# A helical minibinder against ribosome-binding factor A

The target is ribosome-binding factor A from Candidatus Stercoripulliclostridium.

Target sequence: MKIERVNSEIRKELMELITLEVKDPRVHDCEMLSIMRAETTGDLKYCKVYVSVMGSPDPAGVISGLNAASGYLRNELFARLKIRAVPELIFVLDDSIEYGLKIDRILKELNKDEKK

Starting binder sequence: DELEEIAEKIKEIAEELFEILEEILEALKKRGGASKKEVRRVVRVFQFLFNKLLFKKEQVVIEMLEEEEQ

A model of the two together, with the target as the first chain:
């Protein structure tokens, strides 16, 4: 199996798992979270996961929460992907999306204006 | 060639999706009174669609790489 297919499957499944299964409140301290890409080393030991976080007062805290959950997420990926080994997951913030900056700004403004 | 055109169309669709999201969120902002649940529902629909587009784009890119290896 080509590494690019492994990366694509990891990215897709992580997006679902984080949305549905991760309960750490740091991970959900944002309005929009997207898994942008996964880069797995050729020896399959490590996978760097680039995460876009929008509408968060603390994007670094979101990443810290994801890394704290990485062992859990790795185990869940193993069950879903049916592969012999799942790499260790390392989550990093991805700020490279231009239109993501516009959406991030609007979401943050909506949060400040919204009173409960 | 065909795969390149498909990948470019997917990119254009993703850009249009974000433009629509921006317009919806701006409209919600200008009206005021939009609930947190309303904003989250809009965002979740777009997240779902965006994830589908990313996966499709990834499959097209993988196919292009496999063809180049031949």
């Amino acid at each position: 199996m080509k590494i690019e297919r492994v990366n694509s499957e990891i990215r897709k499944e992580l997006m679902e798992l984080i949305t549905l299964e991760v309960k750490d409140p740091r991970v959900h301290d944002c309005e929009m979270l997207s898994i942008m890409r996964a880069e797995t080393t050729g020896d399959l030991k490590y996978c760097k996961v680039y995460v876009s976080v929008m509408g968060s007062p603390d994007p670094a805290g979101v990443i810290s929460g994801l890394n704290a959950a990485s062992g859990y997420l790795r185990n869940e990926l193993f069950a879903r992907l049916k592969i012999r080994a799942v790499p260790e997951l390392i989550f990093v913030l991805d700020d490279s999306i231009e239109y993501g900056l516009k959406i991030d700004r609007i979401l943050k403004e909506l949060n400040k204006d919204e009173k409960k | 060639d065909e795969l390149e055109e498909i990948a470019e169309k997917i990119k254009e669709i993703a850009e249009e999706l974000f433009e629509i999201l921006e317009e919806i969120l701006e409209a919600l902002k200008k009206r005021g009174g939009a609930s947190k649940k309303e904003v989250r529902r809009v965002v979740r629909v777009f997240q779902f669609l965006f994830n589908k587009l990313l996966f499709k784009k990834e499959q097209v890119v993988i196919e292009m790489l496999e063809e180049e290896e031949q």

All structures and outcomes here come from predictions of the interface, not from measurements of binding.

## The surface around target M32, and the S8–R11 site

The first variant, F18Y+K36Y+V43L+E66K, ranks far worse than the starting design, which remains the template (the best design so far). In the template, binder F18 lies against target M32, Y99 and I103, and V43 also meets M32. Binder K36 contacts target E114, and E66 forms a salt bridge with target R5. Lysine at 66 could repel that arginine, but the variant cannot be placed reliably, and no single replacement can be blamed.

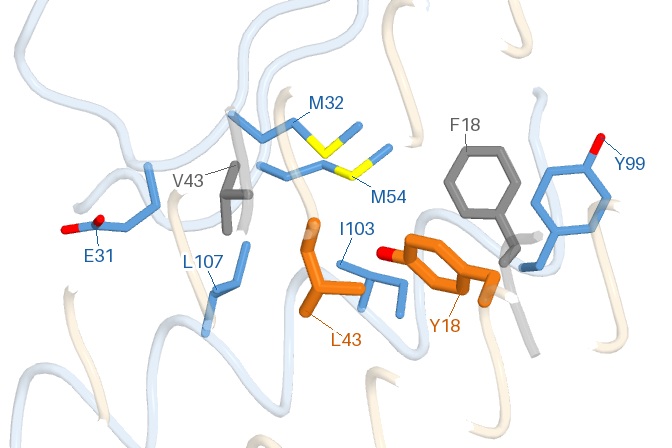
F18Y and V43L laid onto the template's pose near target M32, Y99 and I103, with old side chains gray, new ones orange and target residues blue. Dashes in these pictures mark polar contacts in a single prediction; some don't hold up in repeat predictions, and the text doesn't count them.

With F18I+L21I+L28Y+F55L, predicted binding is much weaker. Binder F18 and L21 originally share target M32 and I103, L28 grazes target L110, and F55 rests against target K12. The model finds no dependable arrangement for the variant. Isoleucine is hydrophobic too, but it branches close to the backbone and may fill the space at 18 and 21 differently.

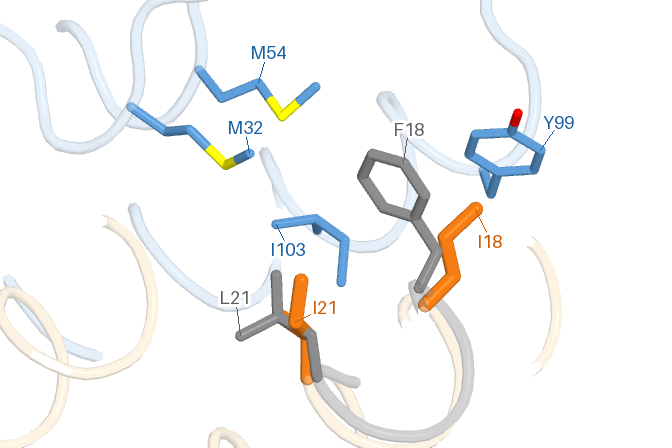
F18I and L21I overlaid on the template's pose, beside target M32, M54, Y99 and I103.

E58Y alone is computed to be strongly unfavorable. Binder E58, on the second helix, hydrogen-bonds to target S8 and forms a salt bridge with target R11. With tyrosine, the binding mode becomes uncertain. The likely cause is loss of a carboxylate that both accepts a hydrogen bond and complements the arginine's charge.

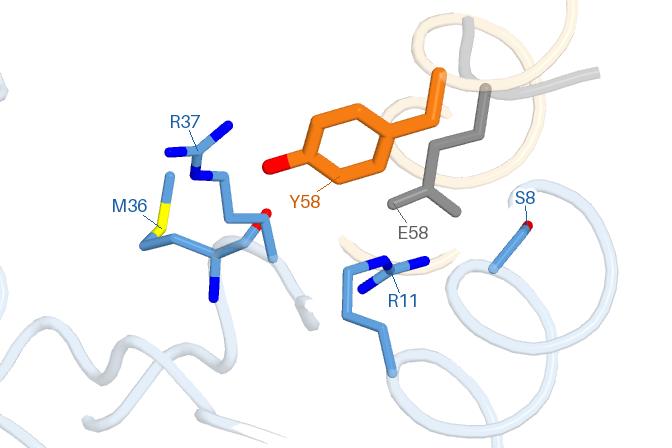
E58Y superimposed on the template's pose, near target S8 and R11.

F18W increases predicted affinity and gives a new template. The tryptophan, on the binder's first helix, keeps the contacts with target M32, Y99 and I103 and also reaches M54. Its larger ring plausibly covers more of this hydrophobic surface, where flexible methionines can adapt to it. Elsewhere, binder F50 trades target M36 for M32, and K36 loses its backbone hydrogen bond to target E114.

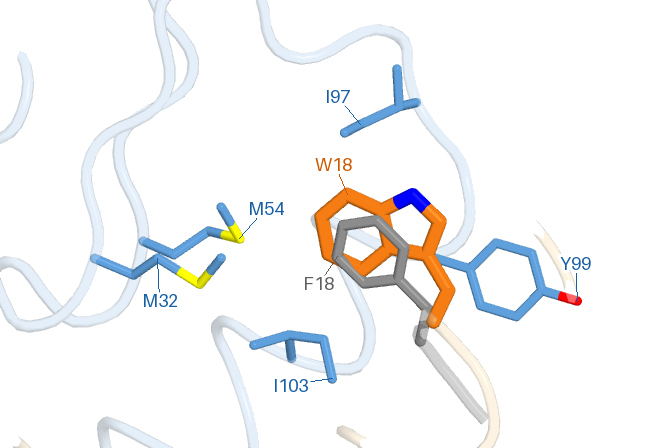
F18W among target M32, M54, I97, Y99 and I103.

## Along target R11 and its neighbors

E19F+E26P+L54D+F55Q ranks far worse than the template. Before the change, binder E19 hydrogen-bonds to target Y99, E26 meets target I106, L54 lies against target R11 and M36, and F55 against target K12. No trustworthy pose emerges afterward. Proline may disrupt the first helix, and aspartate puts a charge where leucine supplied nonpolar contact, though neither effect is isolated.

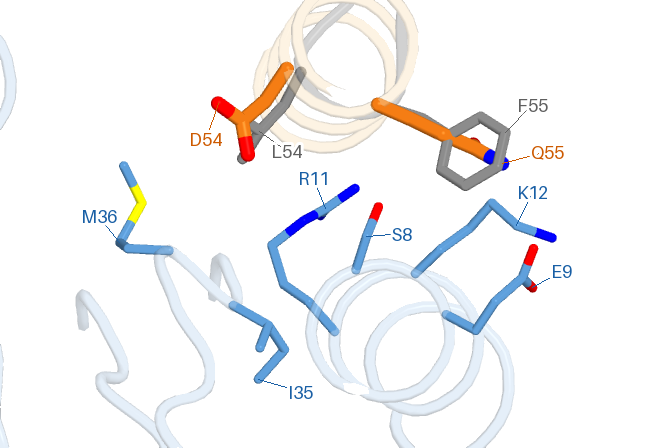
F55Q and L54D laid onto the template's pose, near target R11, K12 and M36.

Predicted binding is stronger with E15R+E19A+N51Q+V61E, and all four replacements enter the template. Binder Q51 keeps the asparagine's hydrogen bond to target R11 and its contact with target M15. A19 still touches target Y99 but gives up the hydrogen bond, R15 only brushes target E98 and Y99, and E61 has no persistent partner. Meanwhile, binder Q47 gains a hydrogen bond to target S34, and F50 returns from M32 to M36. That bond may help, but the gain cannot be assigned to one replacement.

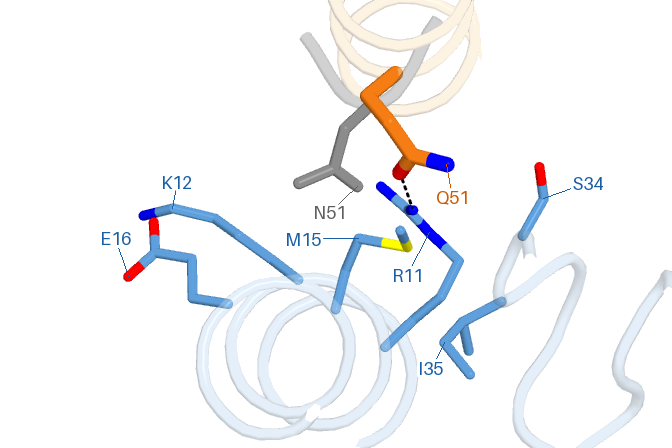
N51Q with target R11, M15, S34 and I35.

For L54K+F55W+E66Y+E69D, predicted affinity decreases sharply. The template's L54 contacts target R11 and M36, its F55 meets target K12, and its E66 and E69 form salt bridges with target R5 and K2, respectively. The variant's position is unresolved. Adding a positive charge beside R11 while removing a negative one beside R5 probably suits this basic helix poorly.

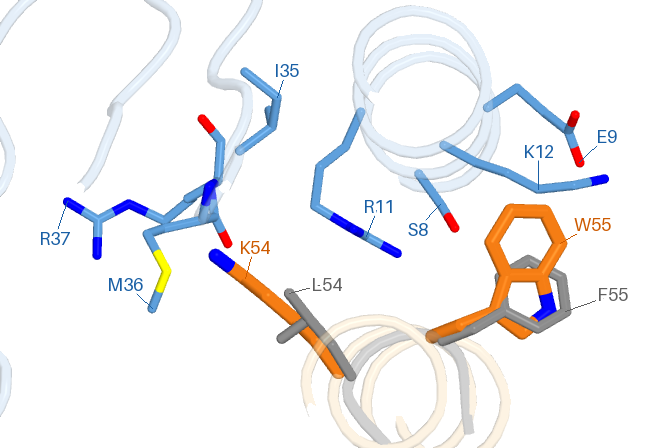
L54K and F55W overlaid on the template's pose, beside target R11, K12 and M36.

L21I+L25W+V43W+Q51N is computed to be highly unfavorable. Binder L21 and V43 normally flank target M32, L25 meets target I106, L107 and L110, and Q51 hydrogen-bonds to target R11. No reliable complex is predicted. The tryptophans may crowd spaces fitted to smaller side chains. Restoring asparagine at 51 seems a less likely cause, since it made the same contacts as glutamine in earlier templates.

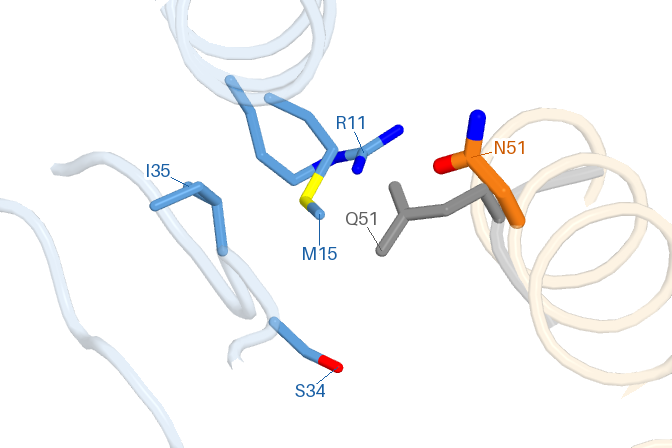
Q51N superimposed on the template's pose, near target R11, M15 and S34.

D1S+E12K+F55S+E68A ranks far better and becomes the template. Binder S55 hydrogen-bonds to target R11, whereas the phenylalanine lay against target K12. Binder K12 meets target D104, where the glutamate had no lasting contact. Positions 1 and 68 have no regular partner before or after.

The binder also shifts on the target. Its R15, inherited from the previous template, now contacts target I97 and G100 and forms a salt bridge with D104. Binder W18 leaves target Y99 and I103, and A19 leaves Y99. Better charge matching at D104 and a small polar group beside R11 are both plausible contributors, but the four replacements are tested only together.

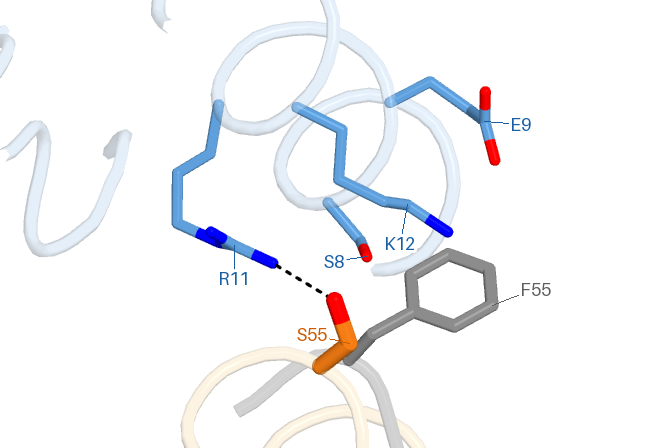
F55S beside target S8, E9, R11 and K12.

## The target's N-terminal helix and adjoining strand

E69K makes predicted binding much weaker. Binder E69 now has only a glancing contact with target M1, yet the lysine variant has no well-defined placement. That contact does not explain so large an effect. Repulsion from the target's basic N-terminal region is one possibility.

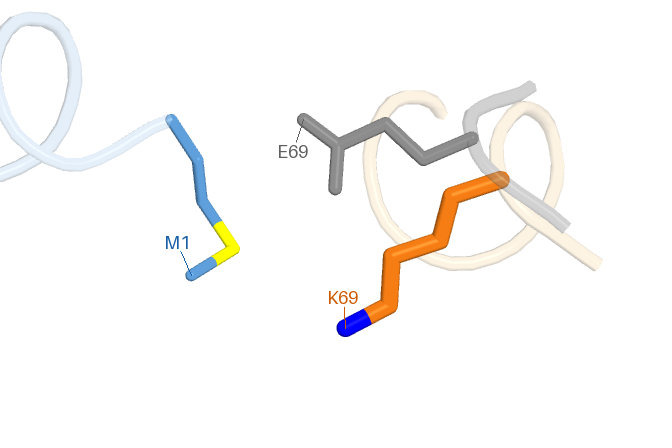
E69K laid onto the template's pose, next to target M1.

F50I+S55M+E58I+E66R also ranks far worse. In the template, binder F50 spans target M32, S34, M36 and I97, while S55, E58 and E66 make polar contacts with target R11, S8 and R5. The variant cannot be docked with certainty. Its new side chains at 55, 58 and 66 cannot reproduce those interactions, and a smaller residue replaces the ring at 50, so several losses may combine.

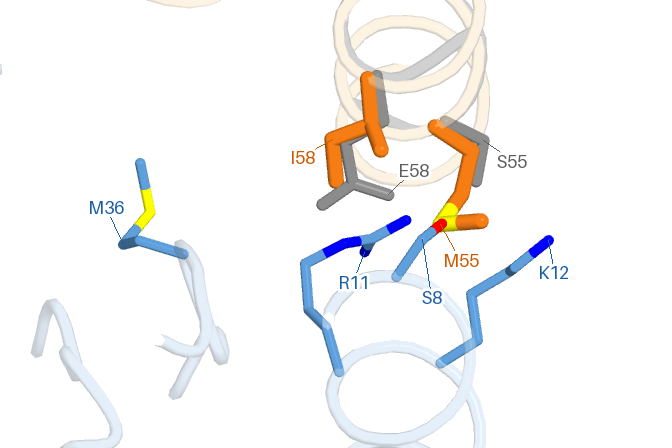
E58I and S55M overlaid on the template's pose, near target S8, R11 and K12.

L65I leaves predicted affinity essentially unchanged, and the template keeps leucine. Both side chains, near the end of the binder's second helix, rest against target E4. This peripheral contact seems indifferent to the difference in branching.

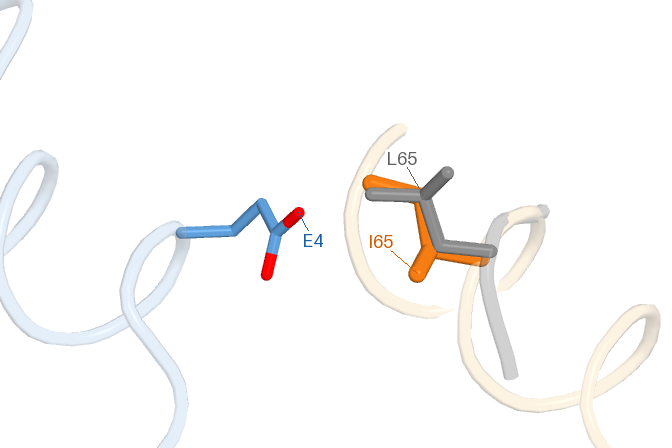
L65I beside target E4.

Predicted affinity decreases steeply with E58N. The template's glutamate engages target S8 and R11, whereas the asparagine variant yields no credible pose. Asparagine can form hydrogen bonds, but it is shorter and neutral. Together with E58Y, this suggests that polarity is insufficient here and that glutamate's charge, its reach or both matter.

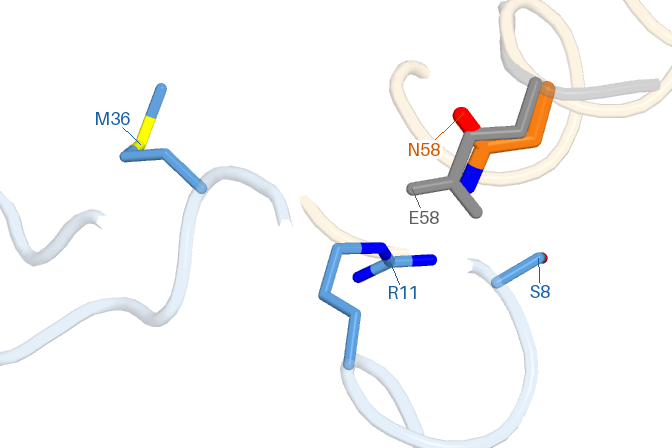
E58N superimposed on the template's pose, near target S8, R11 and M36.

L21I+Q51H+S55Q+L65H is computed to be markedly unfavorable. Binder I21 retains the contacts with target M32 and M54, and H65 adds a hydrogen bond to target E4. H51 keeps the bond to target R11 but loses contact with target M15. Q55 only skims target R11 and K12, without the serine's hydrogen bond. Farther away, binder W18 gains target S34, but L25 leaves target E31, and R15 loses G100 and its salt bridge with D104. These losses appear to outweigh the additions.

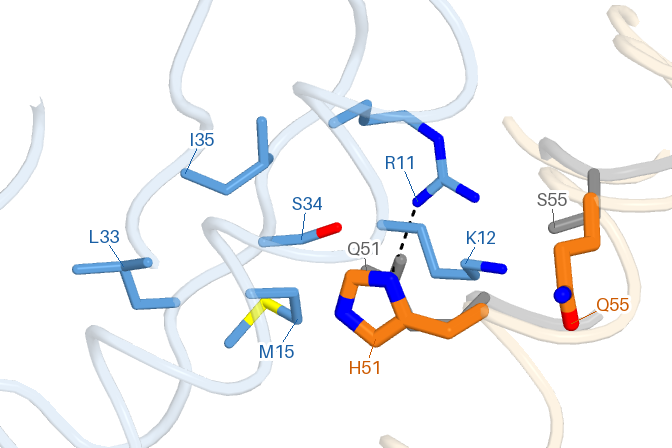
Q51H and S55Q with target R11, K12, M15 and S34.

A19L+F50Y+E58L+E66D ranks far worse than the template. Binder A19 originally has slight contact with target L101, F50 covers the patch around target M32 and M36, and E58 and E66 pair with target R11 and R5. The variant's contacts cannot be modelled reliably. Losing E58 could suffice, given the single replacements there, so the result says little about tyrosine at 50 or aspartate at 66.

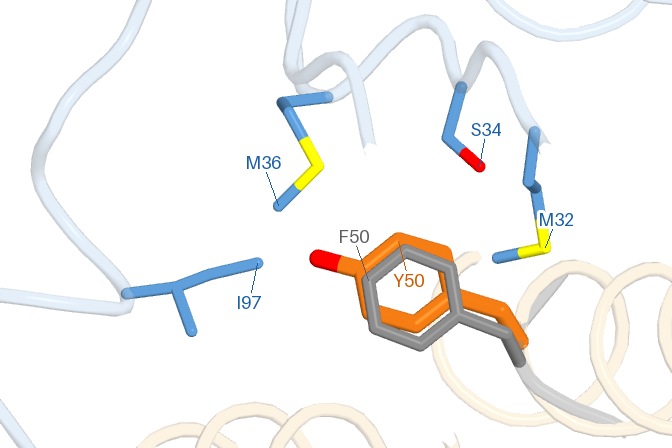
F50Y laid onto the template's pose, among target M32, S34, M36 and I97.

## The helix bearing target D104

With E16F+L25K+L65A+E69D, predicted binding is far weaker. Binder E16 sits close to the like charge of target D104, whereas F16 contacts target I103, I106, L107 and L110. Binder K25 turns the leucine's contact with target E31 into a salt bridge and also reaches M54. D69 pairs with target K2, and A65 still meets target E4.

Binder K12 and R15 now form salt bridges with target D113 and E109, respectively, and W18 gains target S34. However, R15 loses target G100 and D104, and F50 loses target I97. The target's C-terminal helix seems to be engaged differently, and contacts that look attractive individually do not make up for the lost arrangement.

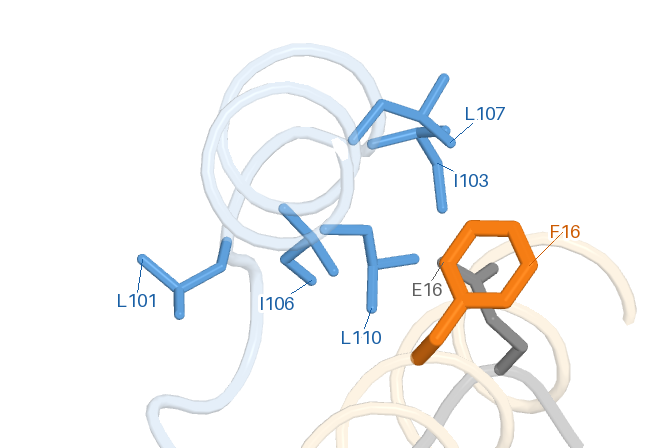
E16F near target L101, I103, I106, L107 and L110.

## What the target favors

The best design combines F18W, E15R+E19A+N51Q+V61E and D1S+E12K+F55S+E68A. It ranks far better than the starting design, and its interface is predicted with confidence.

Final binder sequence: SELEEIAEKIKKIARELWAILEEILEALKKRGGASKKEVRRVVRVFQFLFQKLLSKKEQVEIEMLEEAEQ

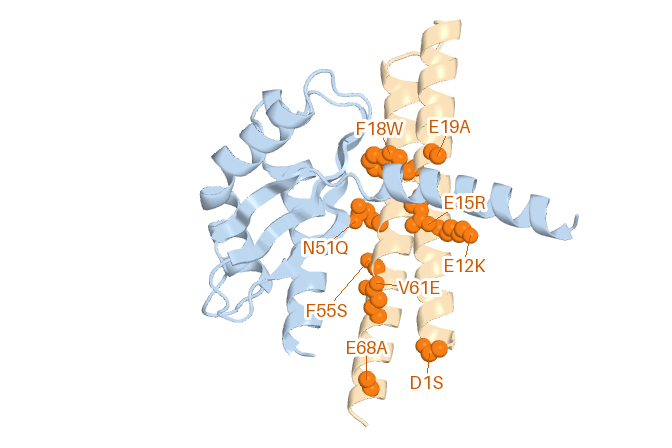
The final complex, with the target pale blue, the binder pale orange and side chains that differ from the start as orange spheres.

The predictions favor hydrophobic cover for the surface formed by target M32, M36, M54 and I97. Tryptophan at binder 18 is the one improvement isolated by a single replacement, and L21, V43 and F50 complete the patch. Beside it, binder Q47 hydrogen-bonds to target S34 and the backbone of L33.

Along the target's N-terminal helix, they favor acids and hydrogen-bond acceptors. Binder E58, facing target S8 and R11, has the clearest support, and keeping E69 is favored over a change to lysine. The best design also places Q51 and a small S55 against R11, L54 between R11 and M36, and E66 opposite R5. Binder 65 accepts leucine or isoleucine. At target D104, the favored arrangement uses the positively charged binder residues K12 and R15, although their individual contributions are untested.

The modelled outcomes argue against removing the carboxylate at 58, adding positive charge opposite the basic N-terminal helix, and giving up the R15–D104 pairing for new contacts elsewhere. Proline within a helix and extra bulk at 25 and 43 also warrant caution, though the evidence against them comes only from combined replacements.